User: The target is a bacterial chorismate mutase, with this sequence: MNGGRGAGAGERPRPDPPGATDGGVTELRERIGAVDREILDAVARRLELARRIGARKRDAASATLDPEREAAVIRRAVETGRELGLPAEAVRELFWTLVGLCRSAQLDSG
The starting binder is a 63-residue minibinder: SREERKRELLRQYIEIFEKYVDTWFEIDEKEGKDDEALKRLYEEKKEFLKQLNYISEEMAKLQ
All structures and binding outcomes here are computed rather than measured, so experiments could disagree with them. What is the mutant Leu52Lys, on the binder's helix 2, predicted to do to the strength of the complex?

Model: It weakens it greatly, by prediction, so the starting design stays the running best. Leu52 rests against the target's Pro67 there. With Lys52 the model no longer settles on a reliable placement for the binder, so there are no new contacts to read. A likely reason is that lysine brings a positive charge to a spot where a nonpolar side chain was meeting a nonpolar proline.

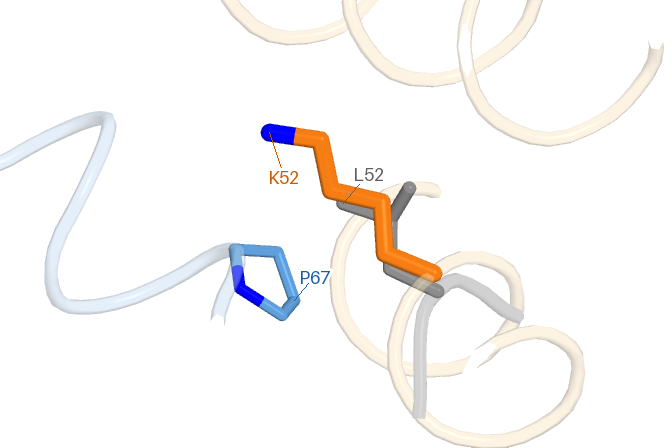
Leu52Lys beside the target's Pro67, with the old side chain in gray, the new one in orange and the target's residue in blue. The close-ups each come from a single predicted structure, whose polar contacts are dashed; the text counts only contacts that most of the models share.

User: Next, a triple mutant on helix 1: Tyr13Phe, Phe17Tyr and Tyr20Asp. Would it be a step backward for this binder?

Model: Yes, predicted binding worsens a great deal, and none of the three changes is kept. In the running best, Tyr13 touches the target's Leu65, Pro67, Glu70 and Arg103 and hydrogen-bonds to Glu70. Phe17 lies against Pro67, Glu70, Ala71, Ile74 and Trp96, and Tyr20 meets Ala71. The mutant has no dependable pose, so the fate of those contacts is unknown. Swapping an aromatic ring for a charged aspartate at position 20 is a plausible culprit, but the three changes came together and the blame can't be assigned.

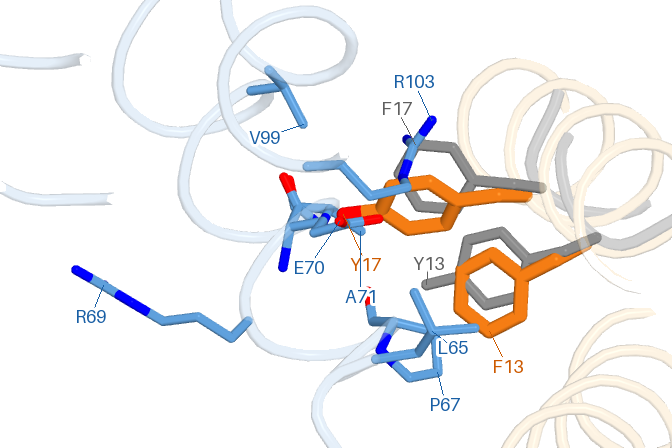
Tyr13Phe and Phe17Tyr, laid onto the earlier design's pose, near the target's Leu65, Pro67, Arg69, Glu70, Ala71, Val99 and Arg103.

User: Gain, loss or no change from Met59Leu, on helix 2?

Model: No change to speak of, the model predicts, and Met59 stays in the running best. Met59 touches the target's Leu65 and Leu107. Leu59 keeps only a light contact with Leu65. Nearby, the binder's Ala60 lets go of the target's Ala63, while its Tyr20 picks up Glu68. One nonpolar side chain has replaced another, which may be why these small shifts cost so little.

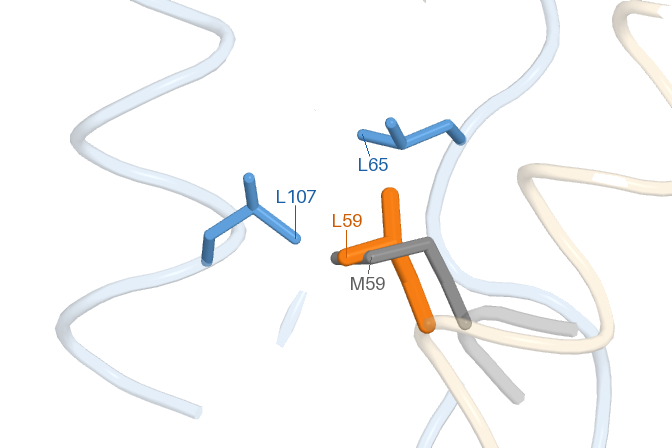
Met59Leu near the target's Leu65 and Leu107.

User: Does the mutant Tyr13Leu, Leu52Met and Met59Phe improve binding to the target?

Model: No, it is predicted to make binding much worse, so the running best is still the starting design. Before the changes, Tyr13 has its four neighbors and its hydrogen bond to the target's Glu70, Leu52 has Pro67, and Met59 has Leu65 and Leu107. Afterward the model offers no trustworthy placement. Leu13 has neither the ring nor the hydroxyl of tyrosine, so it can't replace that hydrogen bond, but whether this is what sinks the mutant can't be told from a triple change.

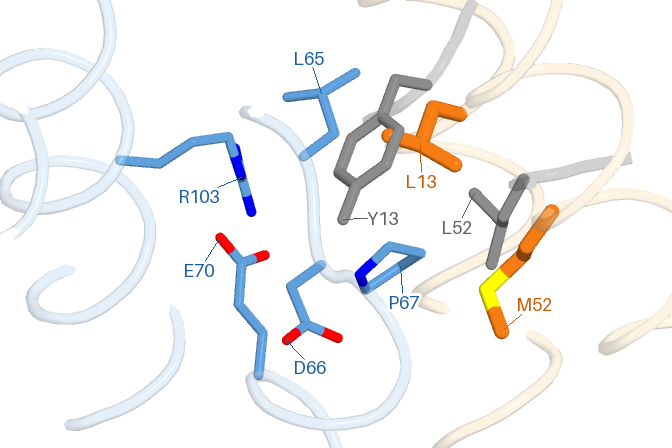
Tyr13Leu and Leu52Met near the target's Leu65, Asp66, Pro67, Glu70 and Arg103.

User: What do Phe17Met and Glu18Asp on helix 1, together with Ala60Ser on helix 2, do to the strength of the complex?

Model: They strengthen it, by prediction, and all three carry forward into a new running best. Met17 keeps Phe17's contacts with the target's Pro67, Glu70, Ala71 and Trp96 and gives up only Ile74. Asp18 still touches Trp96, as Glu18 did. Ser60 lies only lightly against Ala63 and Thr64, where Ala60 had a fuller contact with Ala63. Methionine is nonpolar and flexible, which may suit this mixed surface, but the gain belongs to the set until something separates its members.

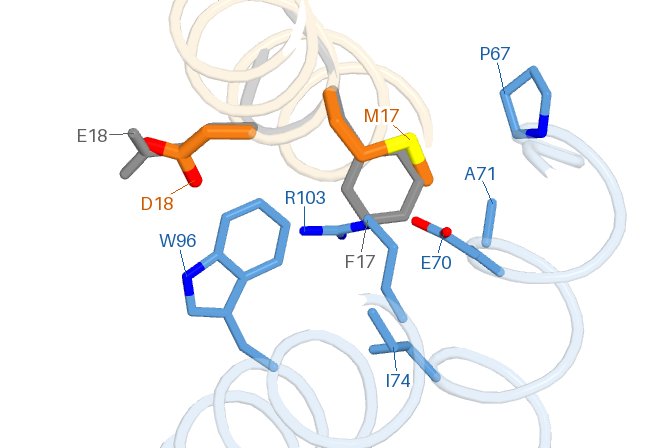
Phe17Met and Glu18Asp near the target's Pro67, Glu70, Ala71, Ile74, Trp96 and Arg103.

User: Starting from that design, would Met17Val be a step backward?

Model: Yes, and a large one in the predictions, so Met17 stays. Val17 holds on to the target's Trp96 but loses Pro67, Glu70 and Ala71. The binder's Leu49, over on helix 2, also loses Pro67. The backbone at Asp18 gains a hydrogen bond to the target's Arg92, which evidently doesn't make up for the rest. Valine is nonpolar too, so the likely problem is size: it is too short to cover what methionine covers.

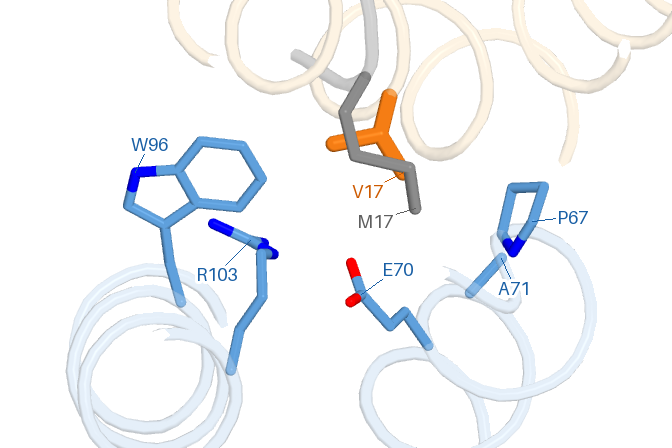
Met17Val near the target's Pro67, Glu70, Ala71, Trp96 and Arg103.

User: Gain, loss or no change from Ser60Ala, which puts back the original residue at that position?

Model: No real change is predicted, and the running best keeps Ser60. The serine has only faint contact with the target's Ala63 and Thr64, and Ala60 has no steady contact at all. This helps with the earlier triple change: since removing the serine costs nothing noticeable, the gain probably came mostly from Met17, Asp18 or the two together.

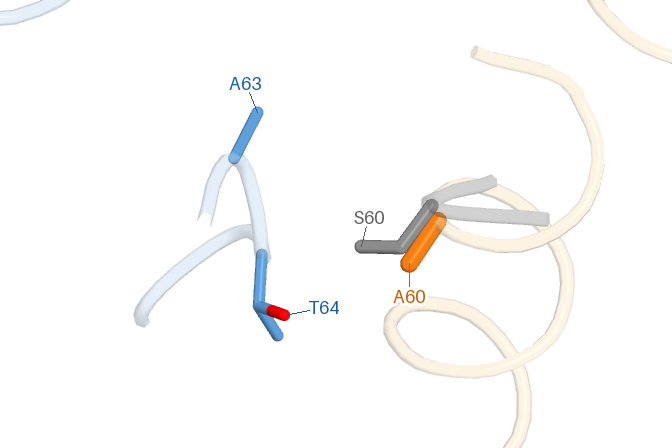
Ser60Ala near the target's Ala63 and Thr64.

User: Does Trp24Asn, on helix 1, improve binding to the target?

Model: No, it's roughly neutral in the predictions, and Trp24 remains. In the running best, Trp24 lies against the target's Arg75. Asn24 gives that up for a slight touch on Ala71. Losing a large aromatic side chain with so little effect suggests that the tryptophan's contact is worth little here.

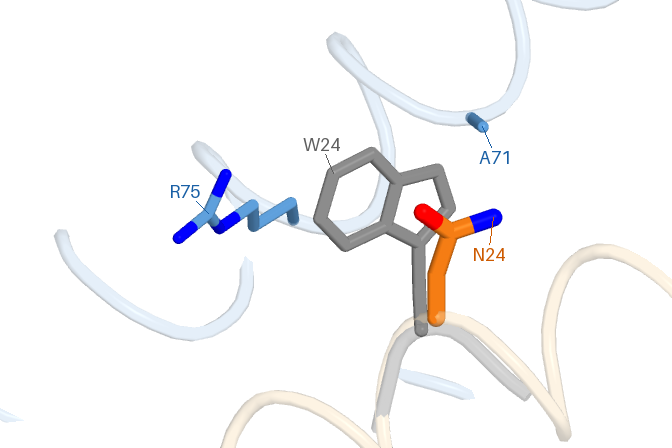
Trp24Asn near the target's Ala71 and Arg75.

User: What does Ile14Arg, also on helix 1, do to the strength of the complex?

Model: It weakens it, the model predicts, and Ile14 stays. Arg14 keeps Ile14's contact with the target's Trp96 and adds a salt bridge with Glu93. Its neighbors shift, though. The binder's Tyr13 loses Leu65 and Arg103 and turns up against Trp96, as does Leu10, while Met17 loses Glu70. Asp18's backbone gains a hydrogen bond to Arg92. The new charge pair apparently doesn't repay the disturbance around it.

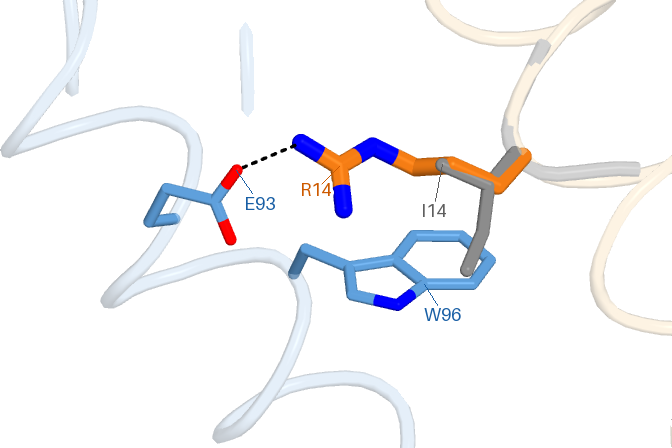
Ile14Arg near the target's Glu93 and Trp96, with the old binder laid onto the new pose.

User: Now three changes at once: Asp18Glu, Leu49Met and Ser60Thr. Would that mutant be a step backward?

Model: Yes, predicted binding worsens, and none of them is adopted. The direct contacts look healthy: Glu18 still meets the target's Trp96, Met49 still meets Pro67 and Glu68, and Thr60 touches Ala63 more firmly than Ser60 did. What disappears is a salt bridge elsewhere, between the binder's Asp28 and the target's Arg75. That lost charge pair may account for some of the drop, but which change is responsible stays open.

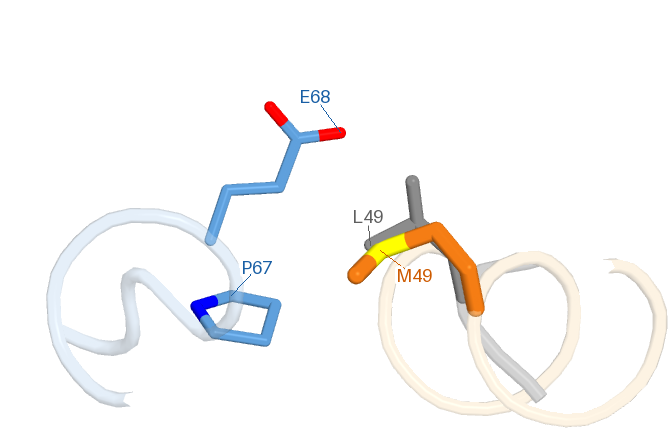
Leu49Met near the target's Pro67 and Glu68.

User: Back to position 52, with Leu52Gln this time. Gain, loss or no change?

Model: Loss, and a large one by prediction, so Leu52 stays. Here the model does place the binder, and Gln52 still touches the target's Pro67, just as Leu52 does. Contact alone therefore isn't enough. Glutamine is uncharged, so the trouble with Lys52 need not have been charge alone; a polar side chain of either kind seems to suit this nonpolar spot badly.

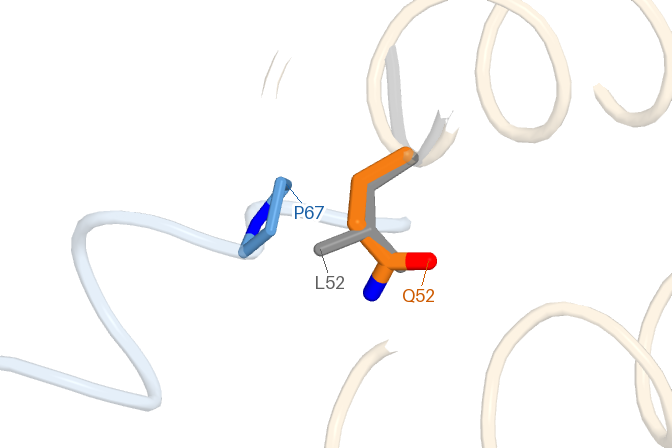
Leu52Gln beside the target's Pro67.

User: Does Met59Tyr improve binding to the target?

Model: No, it's predicted to be about neutral, and Met59 is retained. Tyr59 reaches the same two target residues as Met59, Leu65 and Leu107. With Leu59 also close to neutral earlier, the position seems tolerant: a flexible, a branched and an aromatic side chain all do about equally well.

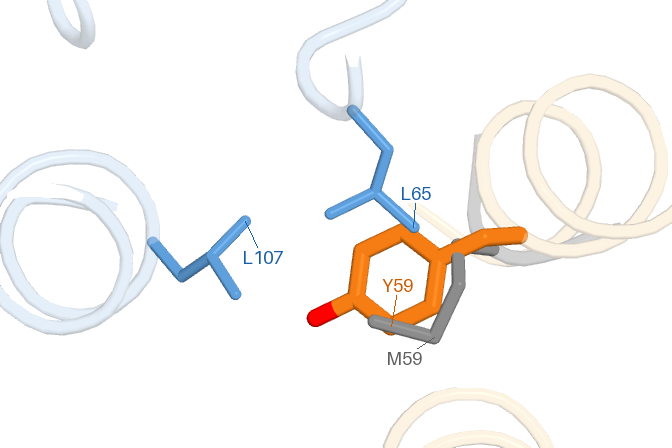
Met59Tyr near the target's Leu65 and Leu107.

User: What does Tyr20Trp do to the strength of the complex?

Model: It weakens it in the predictions, so Tyr20 stays. Trp20 actually touches more of the target: Pro67 and Glu68 as well as the Ala71 that Tyr20 already meets. But two other binder residues lose ground, Val21 its contact with Ala71 and Leu49 its contact with Pro67. The larger ring probably takes up room those side chains were using.

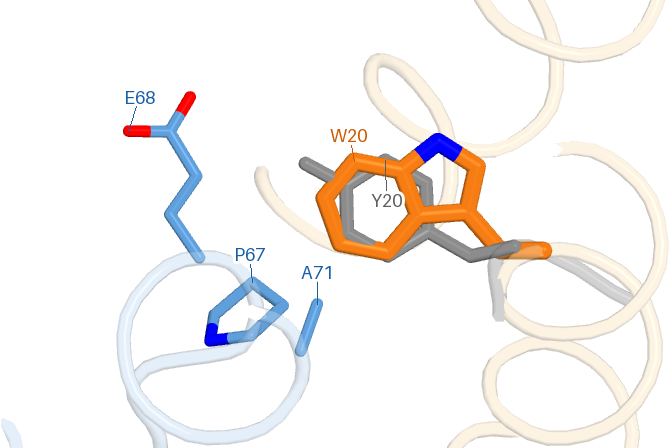
Tyr20Trp near the target's Pro67, Glu68 and Ala71.

User: Would the mutant Phe25Ala, Leu52Lys and Ser60Asn be a step backward?

Model: Yes, predicted binding falls sharply, and the running best is unchanged. Phe25, on helix 1, lies against the target's Ile74, Arg75, Val78 and Arg92; Leu52 meets Pro67, and Ser60 only grazes Ala63 and Thr64. The mutant has no pose worth trusting. Leu52Lys alone did similar damage in the starting design, so it could be enough to explain this, and the effects of Ala25 and Asn60 remain unknown.

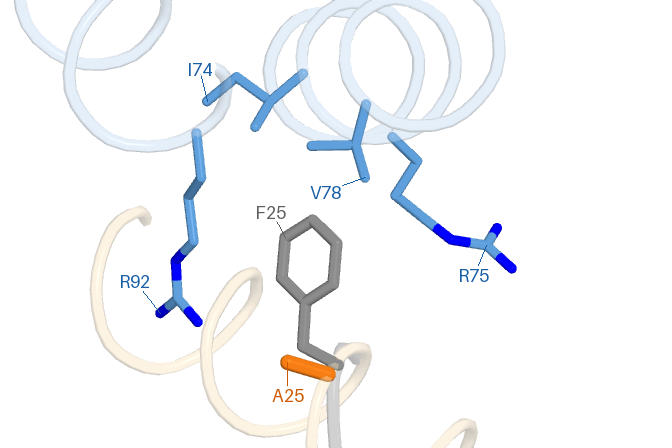
Phe25Ala, laid onto the earlier design's pose, near the target's Ile74, Arg75, Val78 and Arg92.

User: Position 25 by itself, then: gain, loss or no change from Phe25Leu?

Model: Gain, by prediction, and Leu25 joins the running best. It keeps the contacts with the target's Arg75, Val78 and Arg92 and drops only Ile74. Asp18's backbone gains a hydrogen bond to Arg92, while Met59 loses Leu107. Leucine is smaller than phenylalanine but still nonpolar, so it may cover this patch well enough without the ring. The contact changes are mixed and don't fully explain the improvement.

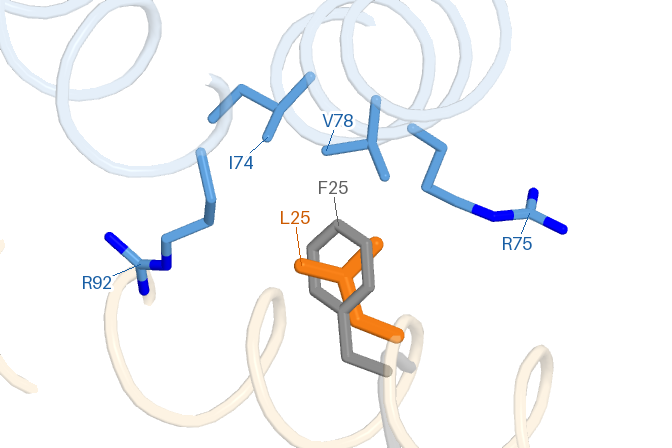
Phe25Leu near the target's Ile74, Arg75, Val78 and Arg92.

User: Does Trp24Glu improve binding to the target?

Model: No, it is predicted to make binding worse, and Trp24 stays. On paper the change looks attractive, since Glu24 still touches the target's Arg75 and now forms a salt bridge with it, and the binder's Val21 gains contact with Arg92. Asn24 was neutral, so loss of the tryptophan is not an obvious explanation. The contacts don't show why glutamate does worse.

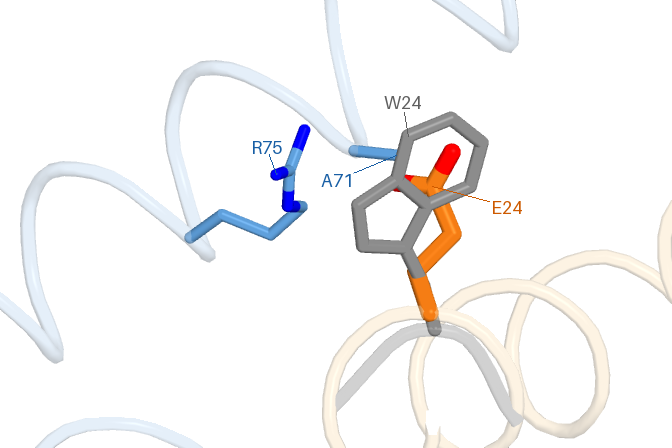
Trp24Glu near the target's Ala71 and Arg75.

User: What does Tyr13Phe, on its own this time, do to the strength of the complex?

Model: It strengthens it, the model predicts, and Phe13 enters the running best. Phe13 keeps all four of Tyr13's neighbors on the target, Leu65, Pro67, Glu70 and Arg103, and loses only the hydrogen bond to Glu70. The ring seems to matter more than the hydroxyl, perhaps because the polar group gains little from being buried there. It also suggests that this change was not what ruined the earlier triple mutant, though the background has changed since.

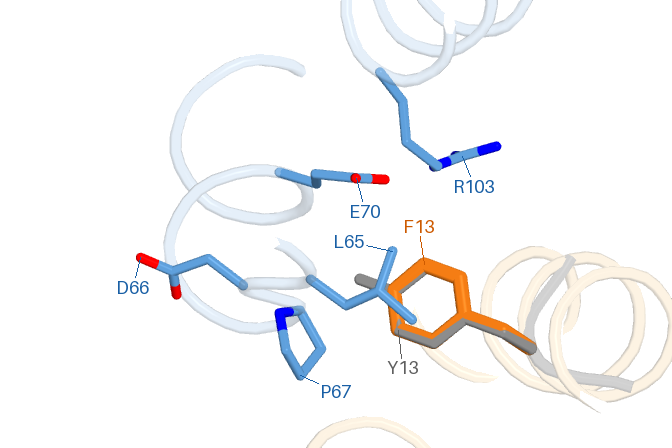
Tyr13Phe near the target's Leu65, Asp66, Pro67, Glu70 and Arg103.

User: Would Phe13Met be a step backward from there?

Model: Yes, a large one by prediction, and Phe13 stays. Met13 still touches the target's Leu65, Pro67 and Arg103 but loses Glu70. Losses spread through the binder: Leu10 parts from Leu107, Met17 from Ala71 and Leu49 from Pro67, against one gain, Trp24 on Ala72. Methionine is nonpolar and fairly long, so what it most clearly lacks is the aromatic ring, which seems to hold this region together.

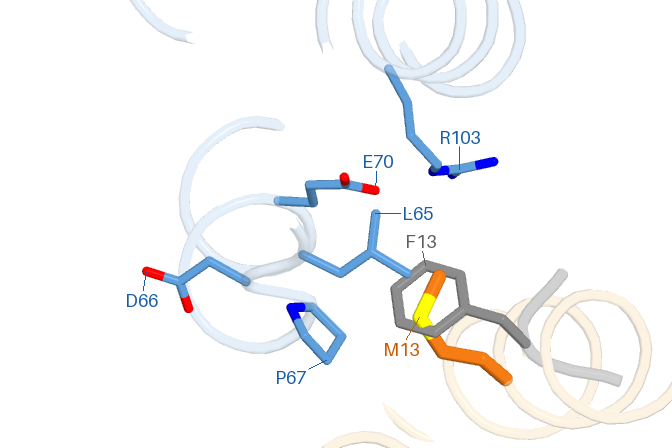
Phe13Met near the target's Leu65, Asp66, Pro67, Glu70 and Arg103.

User: Which design is the best overall, and how does it compare with the start?

Model: It is the running best with Phe13, Met17, Asp18, Leu25 and Ser60, predicted to bind far better than the starting design, in a confidently modelled pose: SREERKRELLRQFIEIMDKYVDTWLEIDEKEGKDDEALKRLYEEKKEFLKQLNYISEEMSKLQ

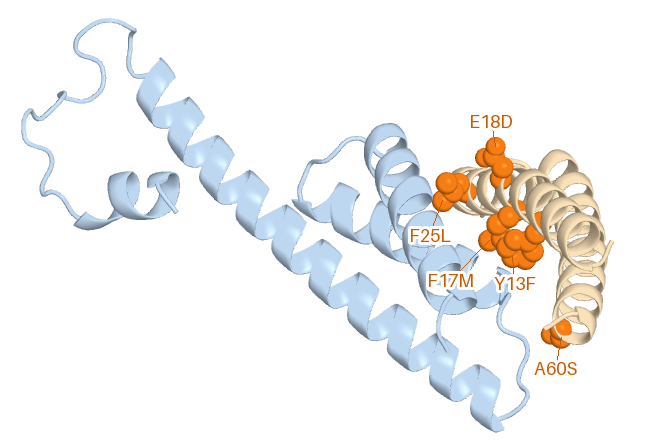
The whole final complex, with the target in pale blue, the binder in pale orange and the side chains that differ from the start as orange spheres.

User: So what does this target want from a binder?

Model: The predictions favor a mostly nonpolar face across two helices, centered on the target's Pro67 and running along Ala71, Arg75, Arg92 and Trp96.

Position 13 wants an aromatic ring, with phenylalanine preferred to tyrosine; methionine fails there. Position 17 favors a long, nonpolar methionine, and valine is too small. Position 25 does better with leucine than with phenylalanine. Position 52 should stay leucine: lysine and glutamine both do great harm, and methionine was tried only within a failed triple.

Position 20 suits tyrosine better than the bulkier tryptophan, and position 14 prefers isoleucine to arginine. Positions 59 and 60 are forgiving of the single changes tried. Position 24 accepts asparagine but not glutamate.

Acidic residues also have a place. In the final model, Asp18 and Asp22 form salt bridges with the target's Arg92, and Asp28 forms one with Arg75. No change isolates their value, so keeping them is a sensible default, not a proven need.

What to avoid is a polar side chain against Pro67, or a new contact or salt bridge bought by displacing its neighbors. Arg14, Trp20 and Glu24 all gain contacts with the target and are still predicted to bind worse.